# Substitutions in a minibinder against a Sphingomonas DUF6894 protein

The target was a DUF6894 domain-containing protein from Sphingomonas.

Target sequence: MPRFFFHVFNGNGETHDDEGVELGSLEEARAQAVTGIRSILRDEVAHGRLDLGGVLKVADENQHVLFEVRFDEVIDIRSGPSA

Starting binder sequence: SATFRWLSVPAPGVTIFIKLSKSPNSKKERPTKVYIFKNPEGGEPISTGGSLTVESLSKHIDLVKKLIKKASGDQKERLEEALRLLKEAKEDLQ

Modelled complex:
């Protein structure tokens, strides 16, 4: 199985993934990236913070970036008509 | 398939960022990487883990125990969860 590496760039800085995860496809890697981002955002919201400026870069074993997922594209933010 | 998630634990002066991994044959999540970032500054983590060993887990456990003494409320509860996970990972390696 190919191994994918999930590097996070957010307000904390860079979380470099030197471990990776064996997954069967790019589709599985994208799903894992979305899940990973949502877990970060959930913990931040629990402490009253939501930083959507981050990005997750998915790379292969040769450190070539295959695709990126922005934090702001994995959630749908709704703002009410508050004054 | 294997899965993972991140556990982000804000603490006094630092943020602890733990990769929790789950093998397809287990329902149990376990820490496999720990990153410690200095607040409020971004950049490289001040602790960039290699593989977790009994020694590195002991250092992380000691740090979390010190942070728990400074923390309260939800922050303390999250630190206590991180402590439990790290202790279980250490026991699993021994």

All structures and binding outcomes here were computed, so experiments might show something different.

## L7A, E41A, G43F and E44S

Following L7A, E41A, G43F and E44S, the binder was predicted to bind far more weakly than the starting design, which remained the incumbent. No reliable complex emerged, so the new contacts were unknown. Binder G43 had formed a backbone hydrogen bond with target N12, and phenylalanine may have distorted that loop.

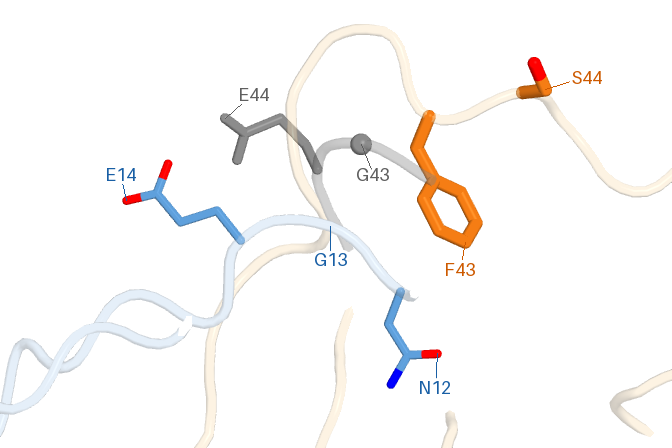
G43F and E44S laid onto the earlier pose near target N12, G13 and E14, with old side chains gray, new ones orange and target residues blue. In every panel, a dashed line is a polar contact in that particular model; the text counts only contacts that most of the models share.

## F4H, K33Y, Y35K and E44L

For the binder carrying F4H, K33Y, Y35K and E44L, predicted association was strongly disfavored relative to the incumbent. The mutant could not be placed with confidence. It had replaced F4, which lay against target F6 and V21, K33, which paired with target D18, and Y35, which bonded to the backbone of target H16.

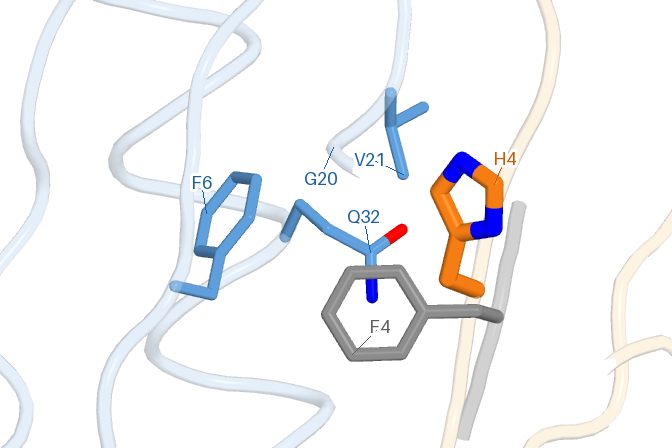
F4H laid onto the earlier pose near target F6, G20, V21 and Q32.

## R5Q, F37A, E44K and Q75A

With R5Q, F37A, E44K and Q75A in place, the binder was predicted to underperform the incumbent badly, and its binding mode was uncertain. Removing like charges near target R42 and E14 may have counted for less than losing the ring of binder F37, which had covered target residues N12 to T15.

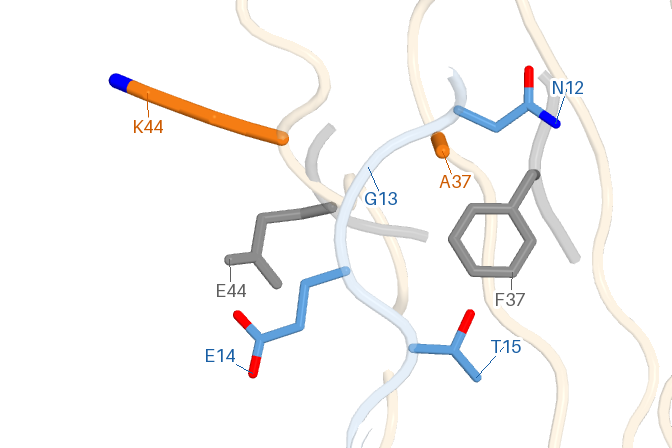
F37A and E44K beside target N12, G13, E14 and T15.

## S21V and R78E

In terms of predicted binding, S21V with R78E was a step backward. Binder position 21 only grazed target E19 with either residue. In the binder's second helix, R78 had formed a salt bridge with target D43 and rested on target H47, whereas E78 offered only a hydrogen bond to that histidine, probably a poor exchange.

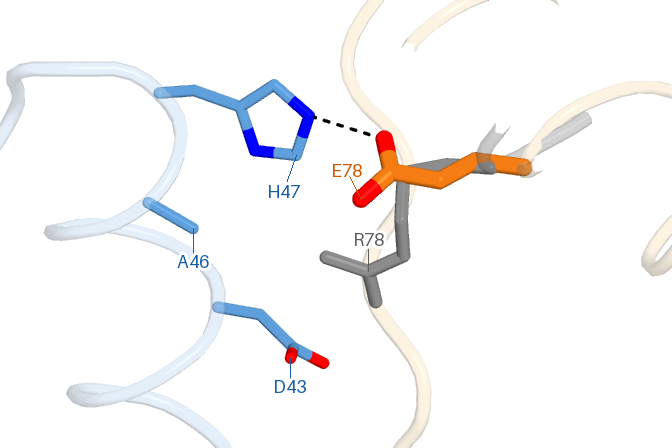
R78E beside target D43, A46 and H47.

## D74E and Q75D

Engineered into the incumbent, D74E and Q75D loosened modelled binding. Both helix positions had been marginal to the interface. Binder D75 gained a hydrogen bond to target H47, and binder T15 settled against target N12, so the contacts did not readily explain the decline.

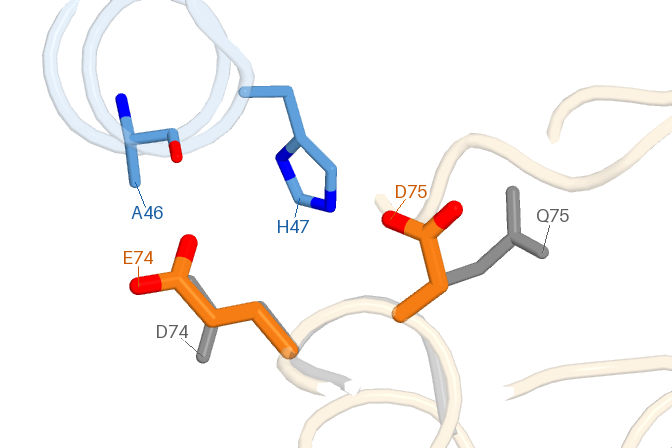
D74E and Q75D beside target A46 and H47.

## F4T and R5E

The binder with F4T and R5E was expected to bind far less avidly than the incumbent, and gave no dependable complex. Glutamate could in principle complement target R42, but the small, polar threonine probably could not replace a phenyl ring against target F6, V21 and Q32.

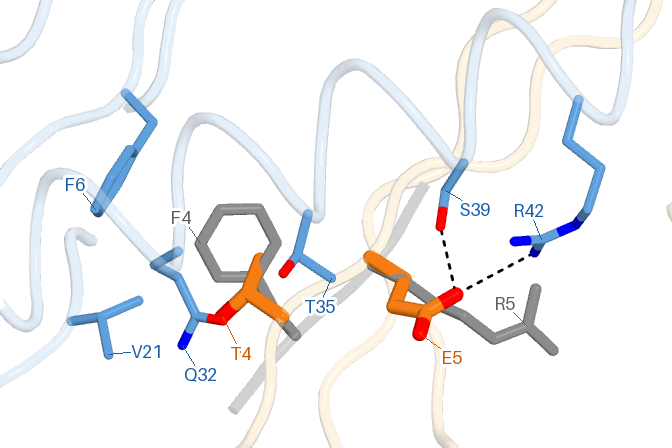
F4T and R5E beside target F6, V21, Q32 and R42.

## R5A, K19I, K33R and P45R

Following R5A, K19I, K33R and P45R, predicted binding was far weaker, with no trustworthy placement on the target. Binder K19, on the second strand, had formed salt bridges with target D17 and E19. Isoleucine could not supply that charge, one plausible cause of the loss.

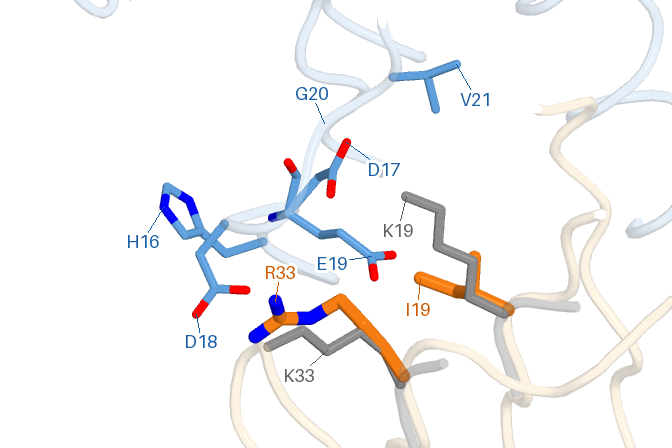
K33R and K19I laid onto the earlier pose near target D17, D18 and E19.

## W6F, S8N, P10Q and K33Q

For the binder carrying W6F, S8N, P10Q and K33Q, computed association was favored, and this mutant became the incumbent. On the binder's first strand, F6 kept the tryptophan's packing against target V8, G36 and I40, though not target T15. Backbone hydrogen bonds to target S39 and D43 persisted, and binder Q10 added one to target H47, perhaps because removing proline freed the backbone. Binder Q33 traded the salt bridge with target D18 for hydrogen bonds to its side chain and backbone. No single substitution could be credited.

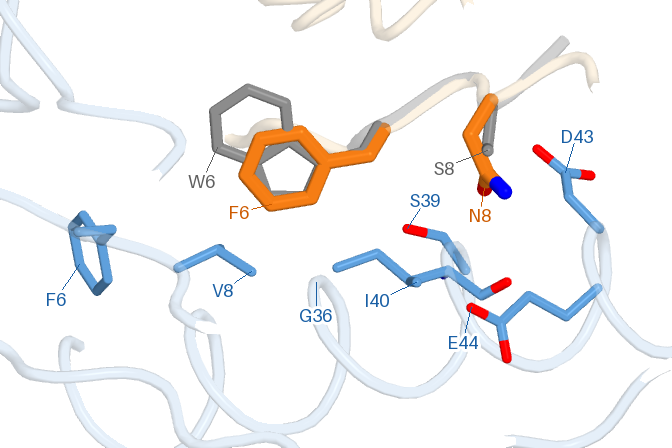
W6F and S8N beside target V8, G36, S39, I40 and D43.

## A2N, T3V, F37L and G50N

With A2N, T3V, F37L and G50N in place, the binder fell far short of the incumbent in predicted binding. Binder N2 gained packing against target V21, but binder L37 reached only target N12, where phenylalanine had also covered target E14 and T15. Binder Q33 also lost part of its hold on target D18, and both losses may have contributed.

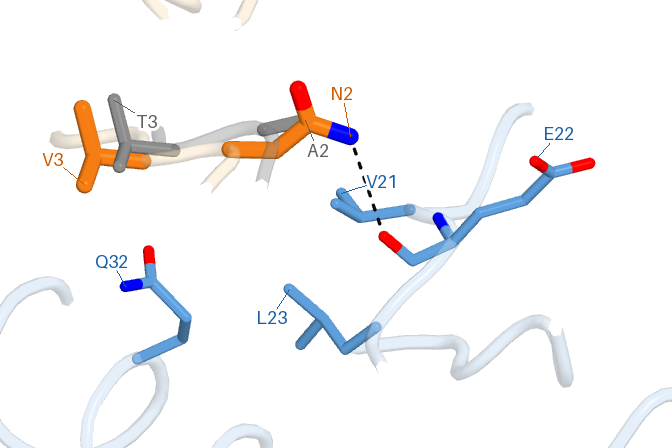
A2N and T3V beside target V21, E22, L23 and Q32.

## T32S and S51P

In terms of modelled binding, T32S with S51P was an improvement, and both were carried forward. Binder S32 gave up the threonine's hydrogen bond and packing with target E19, while binder R30 formed a salt bridge with that glutamate. Binder position 51 made no lasting target contact, so any benefit from proline was presumably indirect, such as a stiffer loop.

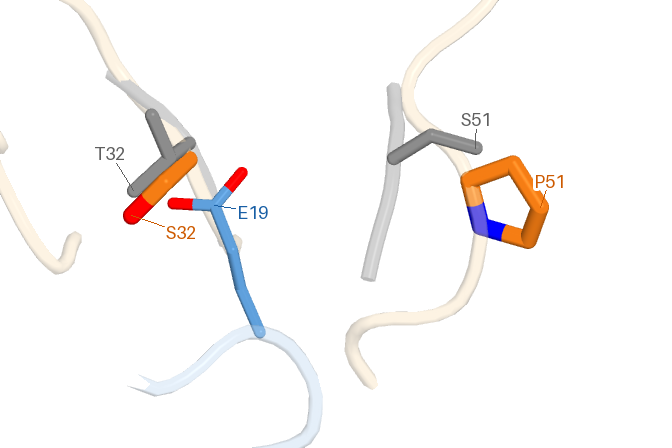
T32S and S51P, shown with target E19.

## Q33K

Introduced alone into the incumbent, Q33K loosened predicted binding. Lysine formed a salt bridge with target D18 but gave up glutamine's hydrogen bonds, including those to the backbone of target H16 and D18. Target E19 switched partners from binder R30 to binder K19 and S32. The added charge apparently did not repay the lost bonds.

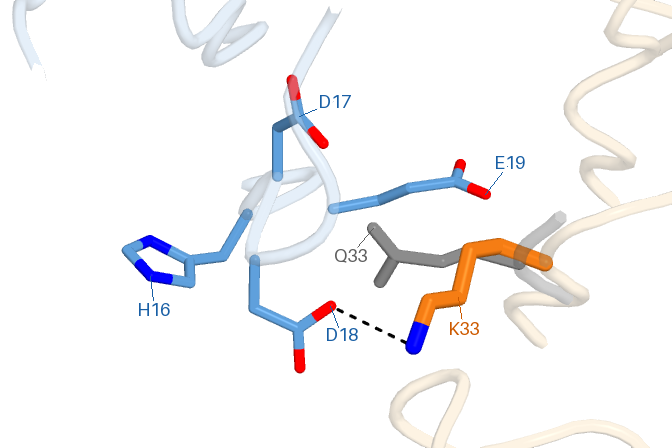
Q33K beside target H16, D17, D18 and E19.

## Q33R

The binder with Q33R was expected to bind more avidly than the incumbent, and replaced it. Like lysine, arginine paired with target D18, and target E19 again switched to binder K19 and S32. Unlike lysine in this background, it also lay against target E19. Its longer reach and broad guanidinium group, rather than charge alone, probably made the difference.

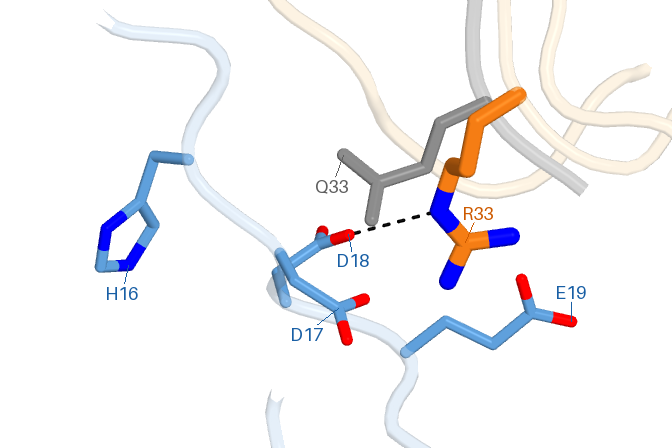
Q33R beside target H16, D17, D18 and E19.

## A2V, F4T, R5H and G42S

Following A2V, F4T, R5H and G42S, the binder was predicted to bind far more weakly. Binder T4 kept the backbone hydrogen bond to target Q32 but lost the ring's packing against target F6, V21 and Q32. New contacts from binder V2 to target V21 and Q32, and from binder H5 to target S39, seemingly could not compensate.

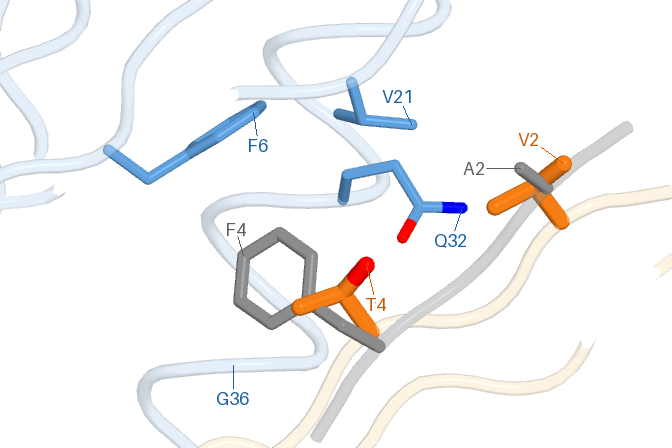
F4T and A2V beside target F6, V21, Q32 and G36.

## N8E and R33Y

For the binder carrying N8E and R33Y, modelled association was strongly disfavored. Binder E8 kept its backbone bond to target D43 but brought a negative charge close to target E44. Binder Y33 lay along target T15, H16 and D17, abandoning the salt bridge with target D18, while binder K19 lost its own with target E19. Both substitutions probably worsened the match to an acidic surface.

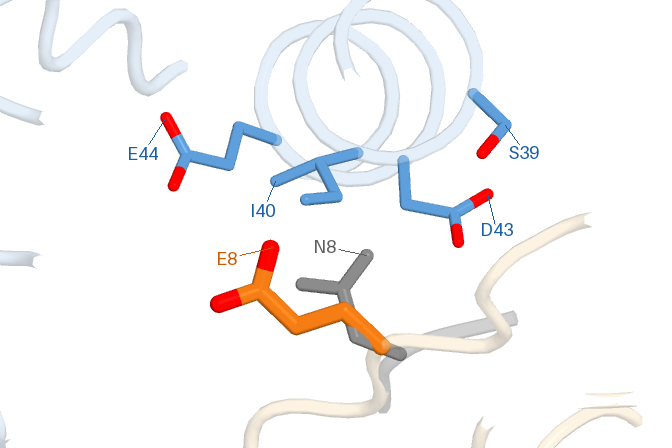
N8E beside target S39, I40, D43 and E44.

## L7I, Q10M, F37H and R78Y

With L7I, Q10M, F37H and R78Y in place, the binder was predicted to outperform the incumbent, and all four were retained. Binder M10 spread its flexible side chain over target E44, H47 and R49 and made a backbone hydrogen bond to the histidine. Binder H37 kept a ring against target N12 and T15 while adding hydrogen bonds to both, which suited this polar loop.

Binder Y78 exchanged the salt bridge with target D43 for packing against target A46 and H47. Binder I7 stayed peripheral, and its neighbor N8 gained a bond to the backbone of target I40. The individual contributions were not separable.

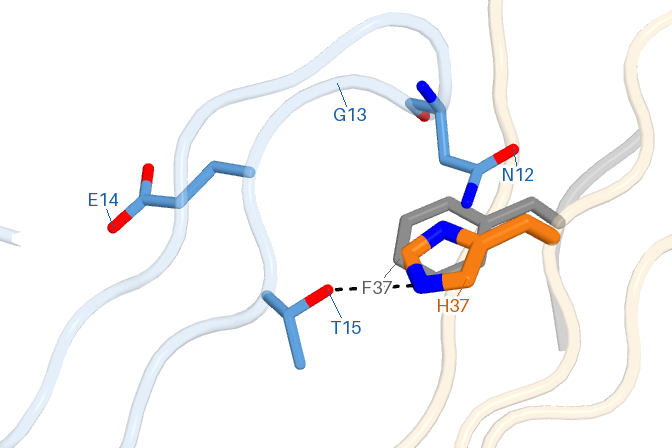
F37H beside target N12, G13, E14 and T15.

## F4H and Y78L

In terms of predicted binding, F4H with Y78L was a large step backward. Binder H4 still met target F6 and V21, but its polar ring probably suited them less well, and binder F6 lost contact with target V8. Binder L78 rested on target D43, giving up the tyrosine's packing against target A46 and H47.

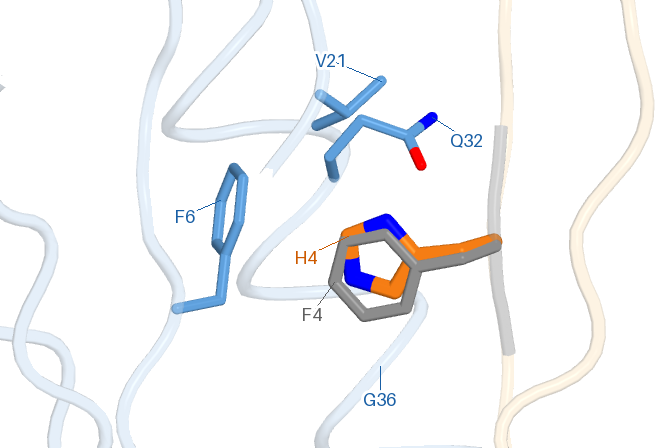
F4H beside target F6, V21, Q32 and G36.

## A2Q, F4I, R5I and F17M

Engineered into the incumbent, A2Q, F4I, R5I and F17M greatly loosened computed binding. Binder I4 and M17 kept the same partners as the phenylalanines, so the contacts explained little, although aliphatic chains may have fitted less snugly than rings. Elsewhere, binder N8 lost its bond to target I40, and binder M10 slipped off target R49.

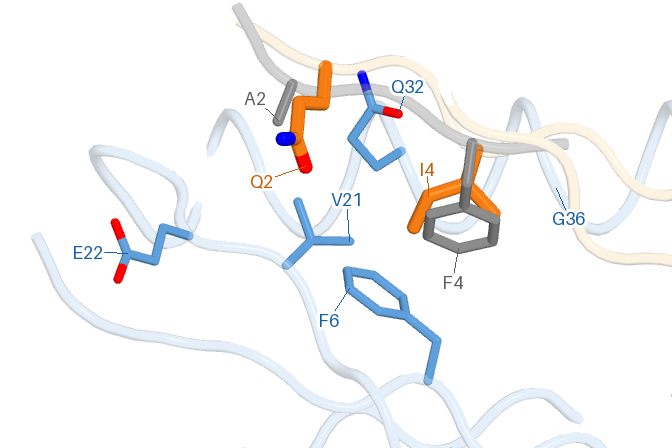
F4I and A2Q beside target F6, V21, E22 and Q32.

## The final design

The best design was the incumbent established by L7I, Q10M, F37H and R78Y. It differed from the start by W6F, L7I, S8N, P10M, T32S, K33R, F37H, S51P and R78Y, and was predicted to bind far better, with a confidently modelled interface.

Final binder sequence: SATFRFINVMAPGVTIFIKLSKSPNSKKERPSRVYIHKNPEGGEPISTGGPLTVESLSKHIDLVKKLIKKASGDQKEYLEEALRLLKEAKEDLQ

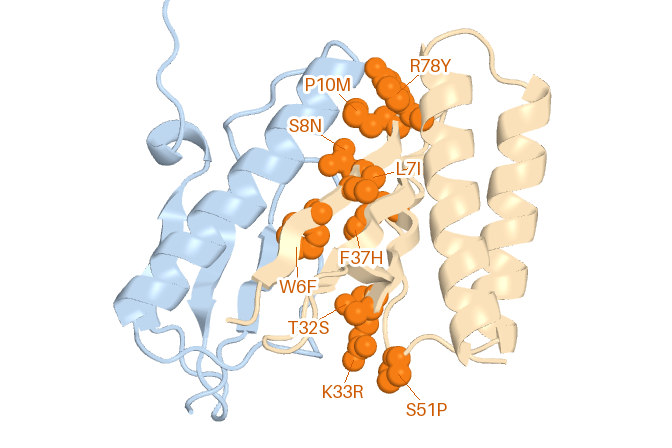
The final complex, with the target pale blue, the binder pale orange and side chains that differ from the start as orange spheres.

## What the predictions favored

The predictions favored a first binder strand whose backbone bonded to target Q32, S39, D43 and H47, with phenylalanines at binder positions 4, 6 and 17 covering the hydrophobic patch of target F6, V8, V21 and I40. Toward the end of the target helix, the preferred binder carried neutral N8 and the large side chains of M10 and Y78.

The acidic target stretch D17 to E19 was best matched by binder K19 and R33. Only position 33 was tested alone, and there arginine beat glutamine, which beat lysine. The target loop from N12 to H16 was best served by rings that could also hydrogen bond, binder Y35 and H37.

The predictions argued most consistently against replacing binder F4, since every mutant that did so fared far worse. They also cautioned against acidic residues at binder positions 8 and 78, removing the charge at 19, and losing the ring at 37. Each of these warnings was inferred from mutants with several substitutions.